# Nanobody substitutions against an SseB C-terminal domain protein

The site on this target, an SseB protein C-terminal domain-containing protein from Pseudomonadaceae, posed a mixed chemical problem. Its strands and loops presented alanine, leucine and proline alongside arginine, histidine and exposed backbone. A binder had to cover nonpolar surface without stranding the polar groups beside it.

Target sequence: MSSTIHSTHYADSPDLALAALRHPTLEQALSSACAQLAVREAYLAALRDPAIGPQPRLLLAISGADVRGQRRLAALVAELLPDEVELDLIELADDNLSRAVRERCQAFYCA

Starting nanobody (VHH, 112 residues): EVQLVESGGGLVQAGGSLRLSCVASGITISSAILAWYRQPPGNERDWVATIIGGITDYADSVKGRFTVSRDNAKNTLYLQMNSLEPEDTATYYCWDYNNAIWGQGTLVTVSS

Predicted complex (target, then binder):
């Protein structure tokens, strides 16, 4: 519910921190869903954005899936995570956040 | 200011056990996204384990032998290492994903 899709203003936050995350069990569960939903690439990262709040945030960045597919992935992640961990899901685009994701993280899924 | 301080490293014989601690300040361990990494002598840092809320996962090389836990009252993350082998020799680091900071590390040496 609160862990689906958030604002695209991340690129405007000077205190934004983005770190690659390793959690093979979560990545494997998401990879299976990505294959079924025609996702082309997917990244998992940790994100701190002071403009949203101090809570640790998980970022799922994907390309390829339509809005329905994105919602299915967000719902799967929300079932797997405790409420205190927030999820941001973004569609990869030609913007600064997407470039930072590709530069700093390794895709856990590539079609 | 966020700080992570590892401790508990030392010399241990193969087959032995050791528990590492990572004491945090400036964050709340119970809600943090944290990991253990290790750096063998002369090598790059290797991922060991990640904890997200109550969900933990481990590198294949340590699965079944290492366990992550935490004590929220002490704001401390633990790595219990059992059945240690010489290949586990490394400096072990605690990592906070959201703040992108490392601790100073604690050296574990496993003798044959």
């Amino acid at each position: 519910m609160s862990s689906t899709i958030h604002s695209t203003h991340y690129a405007d936050s000077p205190d934004l921190a983005l770190a690659a995350l390793r959690h093979p069990t979560l990545e494997q569960a998401l990879s299976s869903a990505c294959a079924q939903l025609a996702v082309r690439e997917a990244y998992l990262a940790a994100l701190r954005d002071p403009a949203i709040g101090p809570q640790p945030r998980l970022l799922l960045a994907i390309s390829g899936a339509d809005v329905r597919g994105q919602r299915r992935l967000a719902a799967l992640v929300a079932e797997l995570l405790p409420d205190e961990v927030e999820l941001d899901l973004i569609e990869l685009a030609d913007d600064n956040l997407s470039r930072a994701v590709r530069e700093r993280c390794q895709a856990f899924y590539c079609a | 200011e966020v700080q992570l301080v590892e401790s508990g490293g030392g010399l241990v014989q193969a087959g032995g056990s050791l528990r590492l601690s990572c004491v945090a300040s400036g964050i709340t361990i119970s809600s943090a996204i944290l990991a253990w990494y290790r750096q063998p002598p002369g090598n790059e840092r290797d991922w060991v384990a990640t904890i997200i809320g109550g969900i933990t996962d481990y590198a294949d090389s340590v699965k079944g032998r290492f366990t992550v836990s935490r004590d929220n009252a002490k704001n401390t993350l633990y790595l219990q290492m059992n059945s240690l082998e010489p290949e586990d020799t490394a400096t072990y680091y605690c990592w906070d994903y959201n703040n992108a900071i490392w601790g100073q590390g604690t050296l574990v040496t496993v003798s044959s």

No experiments stood behind these structures or binding outcomes; all were computed predictions. Residues were numbered sequentially along each chain, not by an antibody scheme.

At the start, the binder's CDR2 and framework W47 lay against target residues 21–25. CDR3 met the target strands around A20 and A46, and CDR1 reached target P56 and E84. Each mutant was made from, and compared with, the current lead, meaning the best design up to that point.

1. Here A100→L raised predicted binding. The CDR3 alanine had made no steady contact, whereas leucine reached target A17, probably covering nonpolar surface that a methyl group could not. The backbone of binder I55 also gained a hydrogen bond to target H23. This mutant became the current lead.

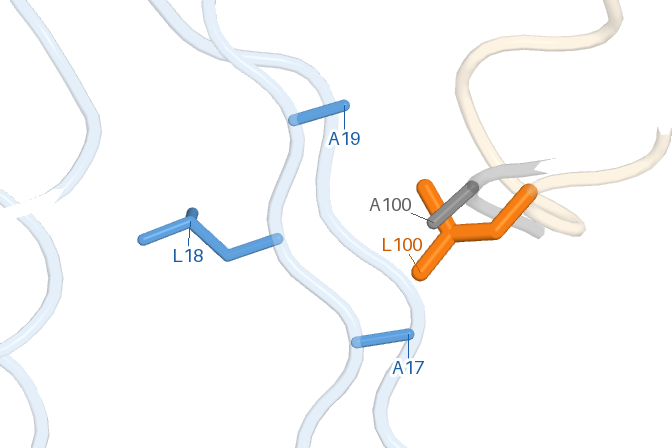
A100→L near target A17, L18 and A19, with the old side chain gray, the new one orange and target residues blue. Only one of the repeated predictions is pictured each time, with dashes for its possible hydrogen bonds; the text goes by what most predictions agree on, which may be fewer bonds.

2. For G53→R/L100→A, the predicted verdict was a loss. The CDR2 arginine bonded to the backbone of target E84 and lay against V85, where glycine had made little contact. However, alanine gave up target A17, and binder N98 lost its hydrogen bond to the target R57 backbone. Removing the useful leucine plausibly outweighed anything arginine added. Neither substitution was kept.

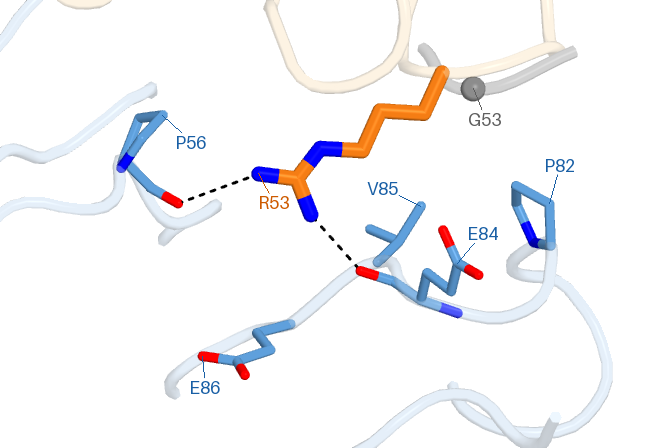
G53→R near target P82, E84 and V85.

3. The computed annotation for T56→H was affinity-neutral. Both residues only grazed target H23, suggesting that this CDR2 side chain contributed little. The backbone bond from binder I55 to target H23 disappeared without evident cost, and the current lead stayed.

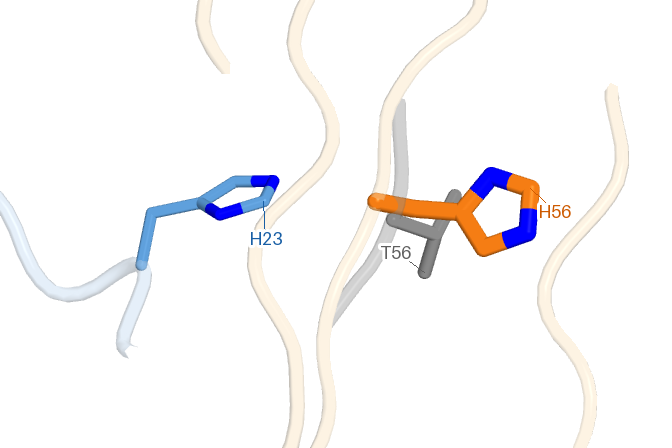
T56→H beside target H23.

4. Once T50→D/Y97→R/N98→Y was introduced, the binder was predicted to bind far more loosely. It could not be placed reliably and was dropped. In the current lead, T50 and N98 had bonded to target backbone, while Y97 had covered target A20, L21 and A46. Burying new charges there was probably costly, although no single substitution could be blamed.

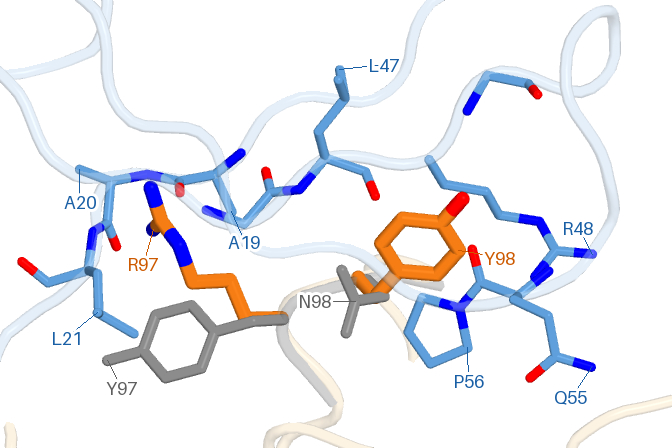
N98→Y and Y97→R, laid onto the earlier design's pose, near target A20, L21, A46 and P56.

5. The predicted call on I33→E was reduced binding. The CDR1 isoleucine had sat loosely by target L21, R57 and L58, and glutamate pressed against L58 and V85. The pose shifted, and binder N98 lost its contacts with target P56 and R57. A carboxylate probably suited these hydrocarbon neighbours poorly, since they could not replace its bonds to water. I33 was retained.

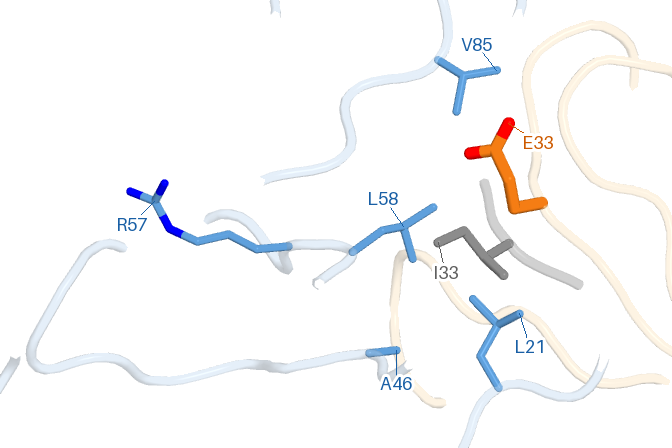
I33→E near target L21, L58 and V85.

6. Here T50→L/L100→D sharply lowered predicted binding. No dependable pose emerged, and neither substitution was kept. Leucine lacked the hydroxyl with which binder T50 could bond to the target R22 backbone, and aspartate put charge where binder L100 had met target A17. Either mismatch could have contributed.

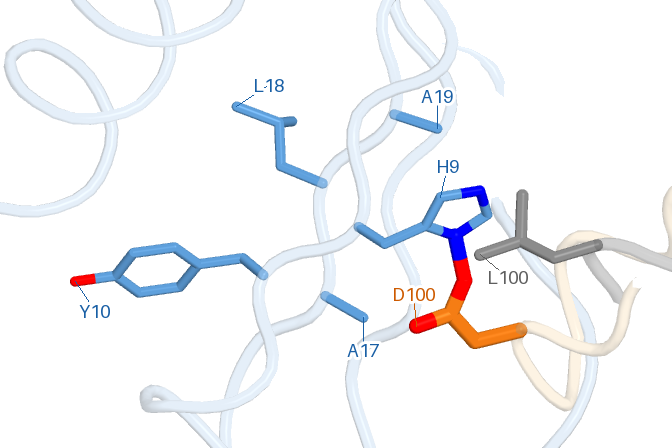
L100→D near target A17, L18 and A19.

7. For S31→V/T56→V, the computed verdict was a loss. Binder position 31 still rested against target E84, and position 56 still only brushed target H23. Both substitutions removed a hydroxyl, but the contacts did not explain the decline. The current lead was unchanged.

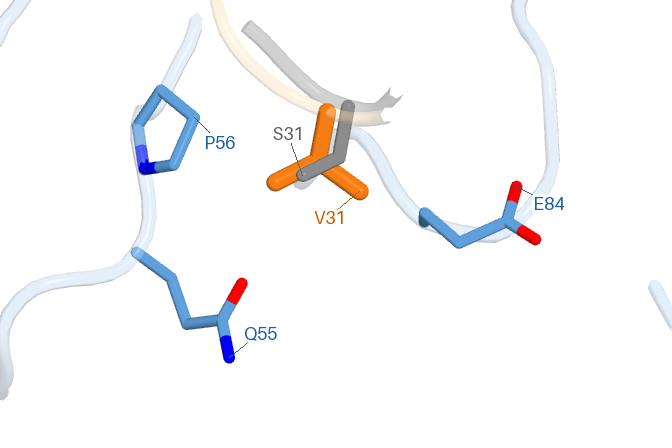
S31→V near target Q55, P56 and E84.

8. The predicted annotation for I52→L/T56→H was affinity-enhancing. In CDR2, I52 had touched target L21, H23 and V85, whereas leucine touched H23 and P82. Binder H56 remained peripheral, and binder N98 lost its bond to the target R57 backbone. Because T56→H alone had been neutral, leucine was the likelier cause, perhaps because its branching fitted better between the two target loops. Both substitutions entered the current lead.

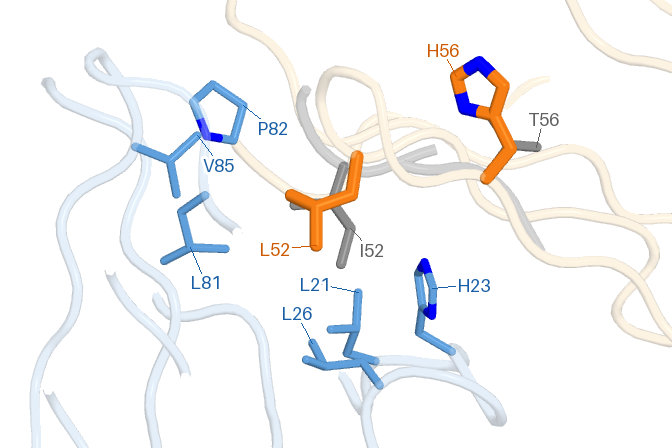
I52→L/T56→H near target L21, H23, P82 and V85.

9. With S31→G in place, the binder was expected to bind about as before. Removing the CDR1 side chain reduced its packing against target E84 to a glancing contact, suggesting that this interaction had been worth little. The current lead kept serine.

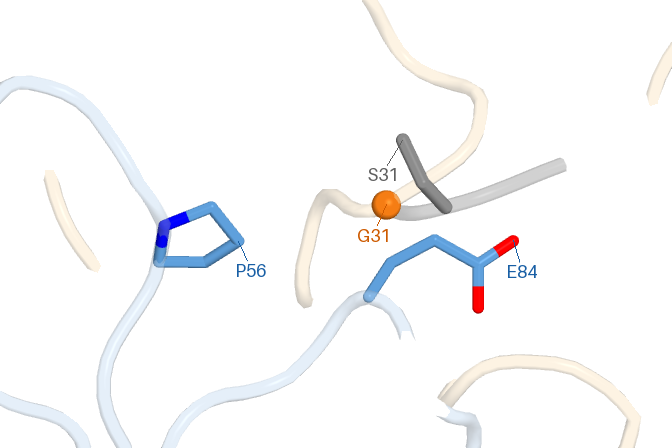
S31→G near target P56 and E84.

10. The predicted call on L52→K/Y97→F/L100→F was greatly reduced binding. The mutant had no trustworthy placement and was discarded. Lysine brought charge to a position that had lain against target H23 and P82. Binder Y97, which had bonded to the target R22 backbone, lost its hydroxyl, and a rigid ring replaced the leucine beside target A17. Their separate effects could not be resolved.

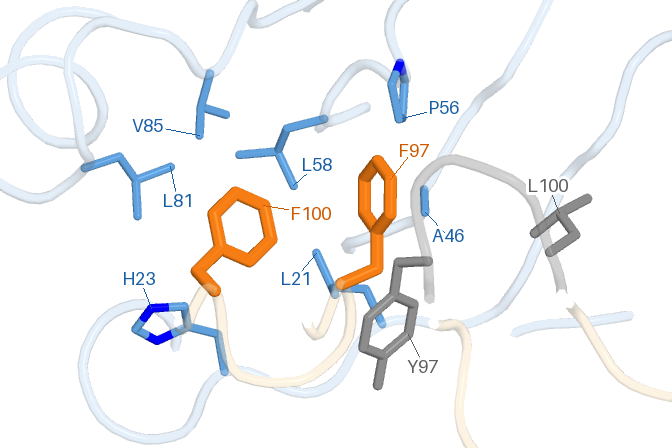
Y97→F and L100→F with target L21, A46, P56 and L58.

11. Here G53→L/Y97→R lowered modelled binding severely. The pose was uncertain, and the mutant was set aside. Binder G53 had scarcely met target P82, and leucine may have crowded or strained CDR2. Arginine at 97 again placed charge where tyrosine had covered nonpolar target L21 and A46. That recurrence made it a suspect, although it was not tested alone.

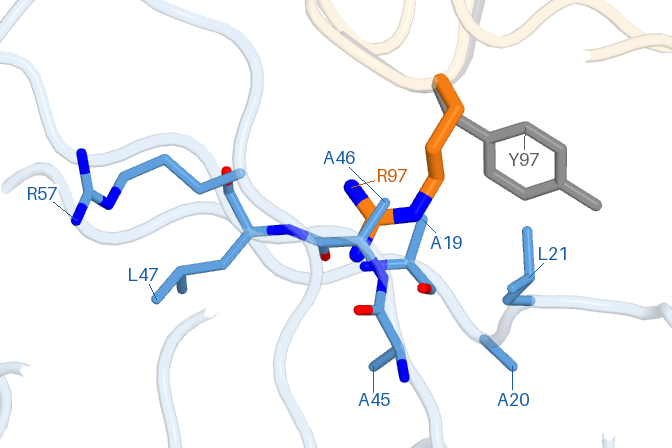
Y97→R, laid onto the earlier design's pose, near target A19, A20, L21 and A46.

12. For S31→N/I55→K/D57→N, the predicted verdict was a large loss. No reliable pose was found, so the old contacts offered the only clues. Binder S31 had met target E84, and I55 had lain against target H23 and L80. Binder D57 had bonded to both the backbone and side chain of target T25, and neutral asparagine may have accepted those bonds less well. The three effects were not separated, and the current lead stood.

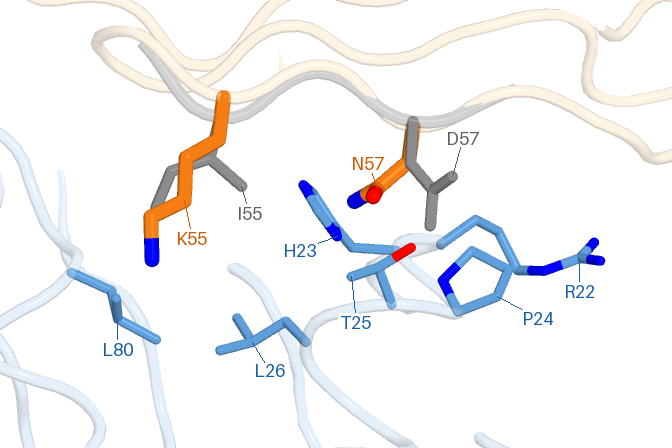
D57→N and I55→K, laid onto the earlier design's pose, near target H23, P24, T25 and L80.

13. The computed annotation for I55→K/W95→L/N98→L was affinity-enhancing. Binder K55 kept the backbone bond to target H23 but lost isoleucine's packing, while position 95 stayed marginal beside target A19. Binder L98 met target V85, where asparagine had met P56. The pose shifted: binder I33 settled against target L21 and P82, framework Y37 bonded to the target A20 backbone, and binder Y97 exchanged its bond to the target R22 backbone for one to A20. A smaller residue at 95 and a nonpolar one at 98 may have let the binder seat better, but none of the three could be credited alone. All entered the current lead.

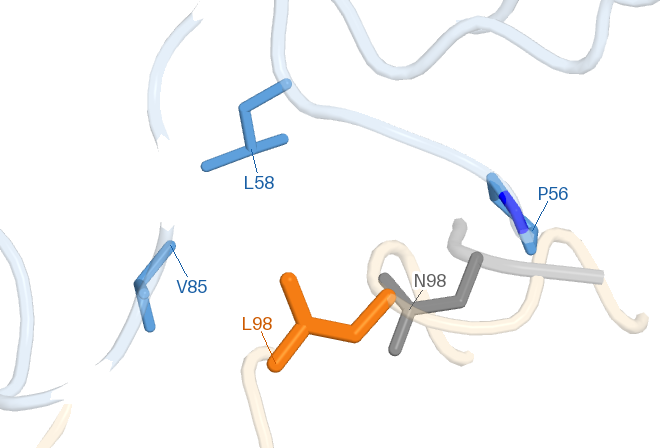
N98→L near target P56, L58 and V85.

14. Once H56→T/Y97→F was introduced, the binder was predicted to bind more loosely. Position 56 still barely reached target H23. Phenylalanine lost the bond to the target A20 backbone while adding contacts with target A45, A46 and L58. Meanwhile binder I33, L52 and L100 lost target L21, P82 and P56, respectively. The ring may have settled at its neighbours' expense, so wider packing by one residue did not mean a better interface. Neither substitution was kept.

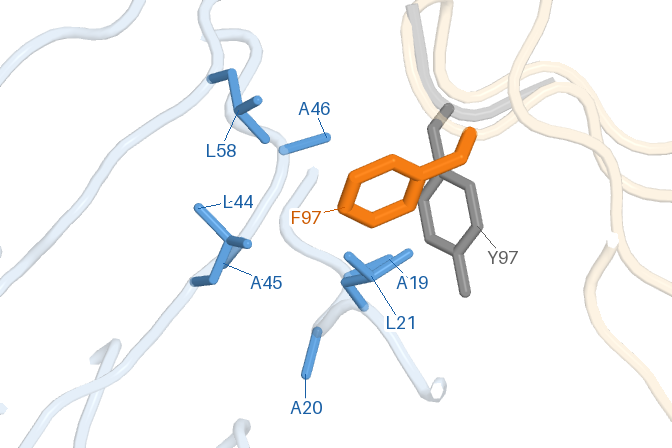
Y97→F near target A20, L21, A45, A46 and L58.

15. The predicted call on K55→Q/Y97→T was much weaker binding. Glutamine preserved the backbone bond to target H23, but threonine reached only target L21, abandoning A19 and A20. Binder Y37 lost its hydrogen bond, and binder I33 and L52 lost some packing. Threonine was probably too short for this space, though a cost from glutamine was not excluded. The mutant was dropped.

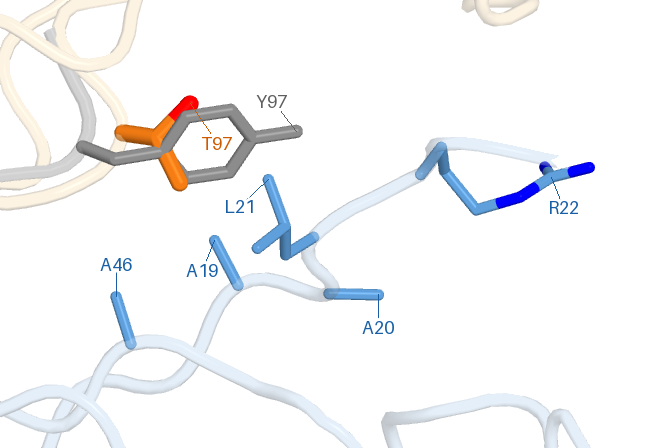
Y97→T near target A19, A20 and L21.

16. Here D57→S/L100→M lowered predicted binding steeply. Serine kept the hydrogen bonds to target T25 but lost P24. In the current lead, L100 had spanned target A17, A46, L47, R48 and P56, with its backbone bonded to R48; methionine added target L18 but lost P56 and that bond. New contacts from binder S31, W47 and L52 came with losses at I33 and Y37. Either substitution may have disturbed the overall fit, and neither was kept.

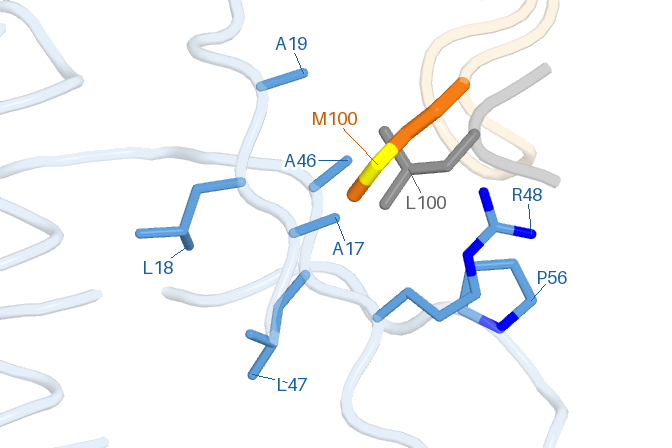
L100→M near target A17, L18, R48 and P56.

17. For L98→Y, the computed verdict was a large loss. Tyrosine lay against target P56 instead of V85. Binder L52 lost target P82, Y97 lost its packing against target A20, and the L100 backbone lost its bond to target R48. This single substitution suggested that a bulky ring at 98 displaced the surrounding interface. Leucine stayed.

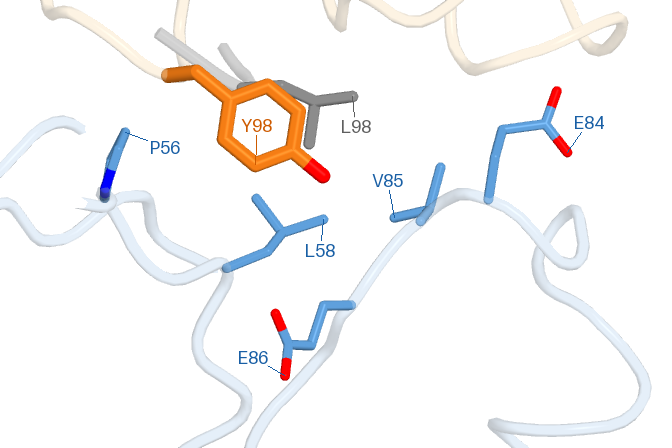
L98→Y near target P56, L58 and V85.

18. The predicted annotation for Y97→Q was affinity-reducing. Glutamine bonded to the backbone of target A19 and A20 but packed only against L21. Binder N99 gained target P56, while L52 lost target P82 and L100 lost both target P56 and its bond to R48. Added hydrogen bonding apparently did not replace nonpolar coverage, and tyrosine was retained.

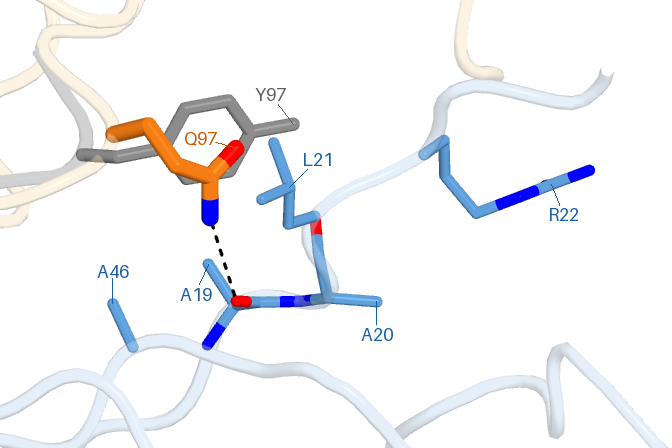
Y97→Q near target A19, A20 and L21.

19. With Y58→F/Y97→L in place, the binder was expected to bind about as before. CDR2 position 58 lost only a faint contact with target P24. Leucine at 97 covered target A19, L21 and A46 without tyrosine's hydrogen bond, and the bonds from binder Y37 and L100 also disappeared. Well-fitting hydrophobic bulk therefore seemed sufficient at 97, unless F58 had compensated. The current lead was kept.

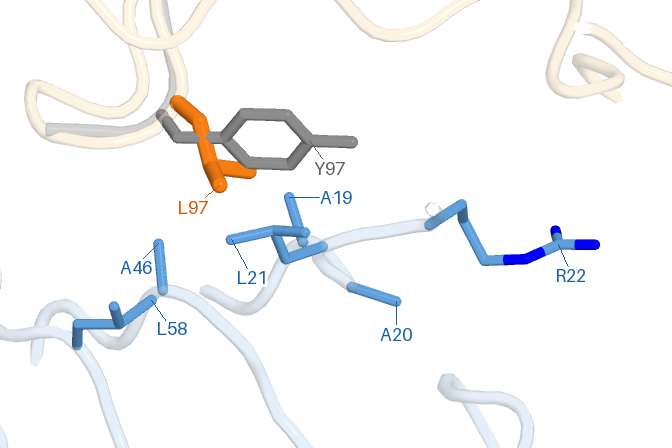
Y97→L near target A19, L21 and A46.

The best design overall was mutant 13, which carried I52→L/I55→K/T56→H/W95→L/N98→L/A100→L. It was predicted to bind far better than the starting nanobody, with moderate confidence in its modelled interface.

Final sequence: EVQLVESGGGLVQAGGSLRLSCVASGITISSAILAWYRQPPGNERDWVATILGGKHDYADSVKGRFTVSRDNAKNTLYLQMNSLEPEDTATYYCLDYLNLIWGQGTLVTVSS

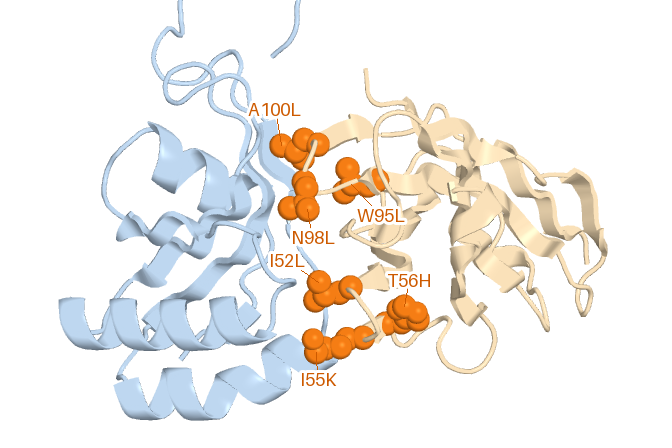
The whole final complex, with the target pale blue, the binder pale orange and side chains that differ from the start as orange spheres.

For this target, the predictions favored a CDR3 with fitted nonpolar side chains: Y97 over target A19–L21, L98 against target V85, and L100 across target A17, A46–R48 and P56. Leucine appeared to be a workable alternative at 97. Binder I33 and L52 extended this surface to target P82. Polar contacts completed it, with binder Y37 and T50 bonding to the target backbone at A20 and R22, and D57 holding target T25. The binder's own backbone bonded to target H23 and R48.

The predictions disfavored glutamate at binder position 33, tyrosine at 98 and glutamine at 97, each tested alone. Combined substitutions gave less direct warnings against charge at 52, 97 or 100, threonine or phenylalanine at 97, and replacing T50 or D57. Glycine at 31 and histidine at 56 were tolerated. Overall, the favored side chains covered the target's nonpolar patches without dislodging their neighbours.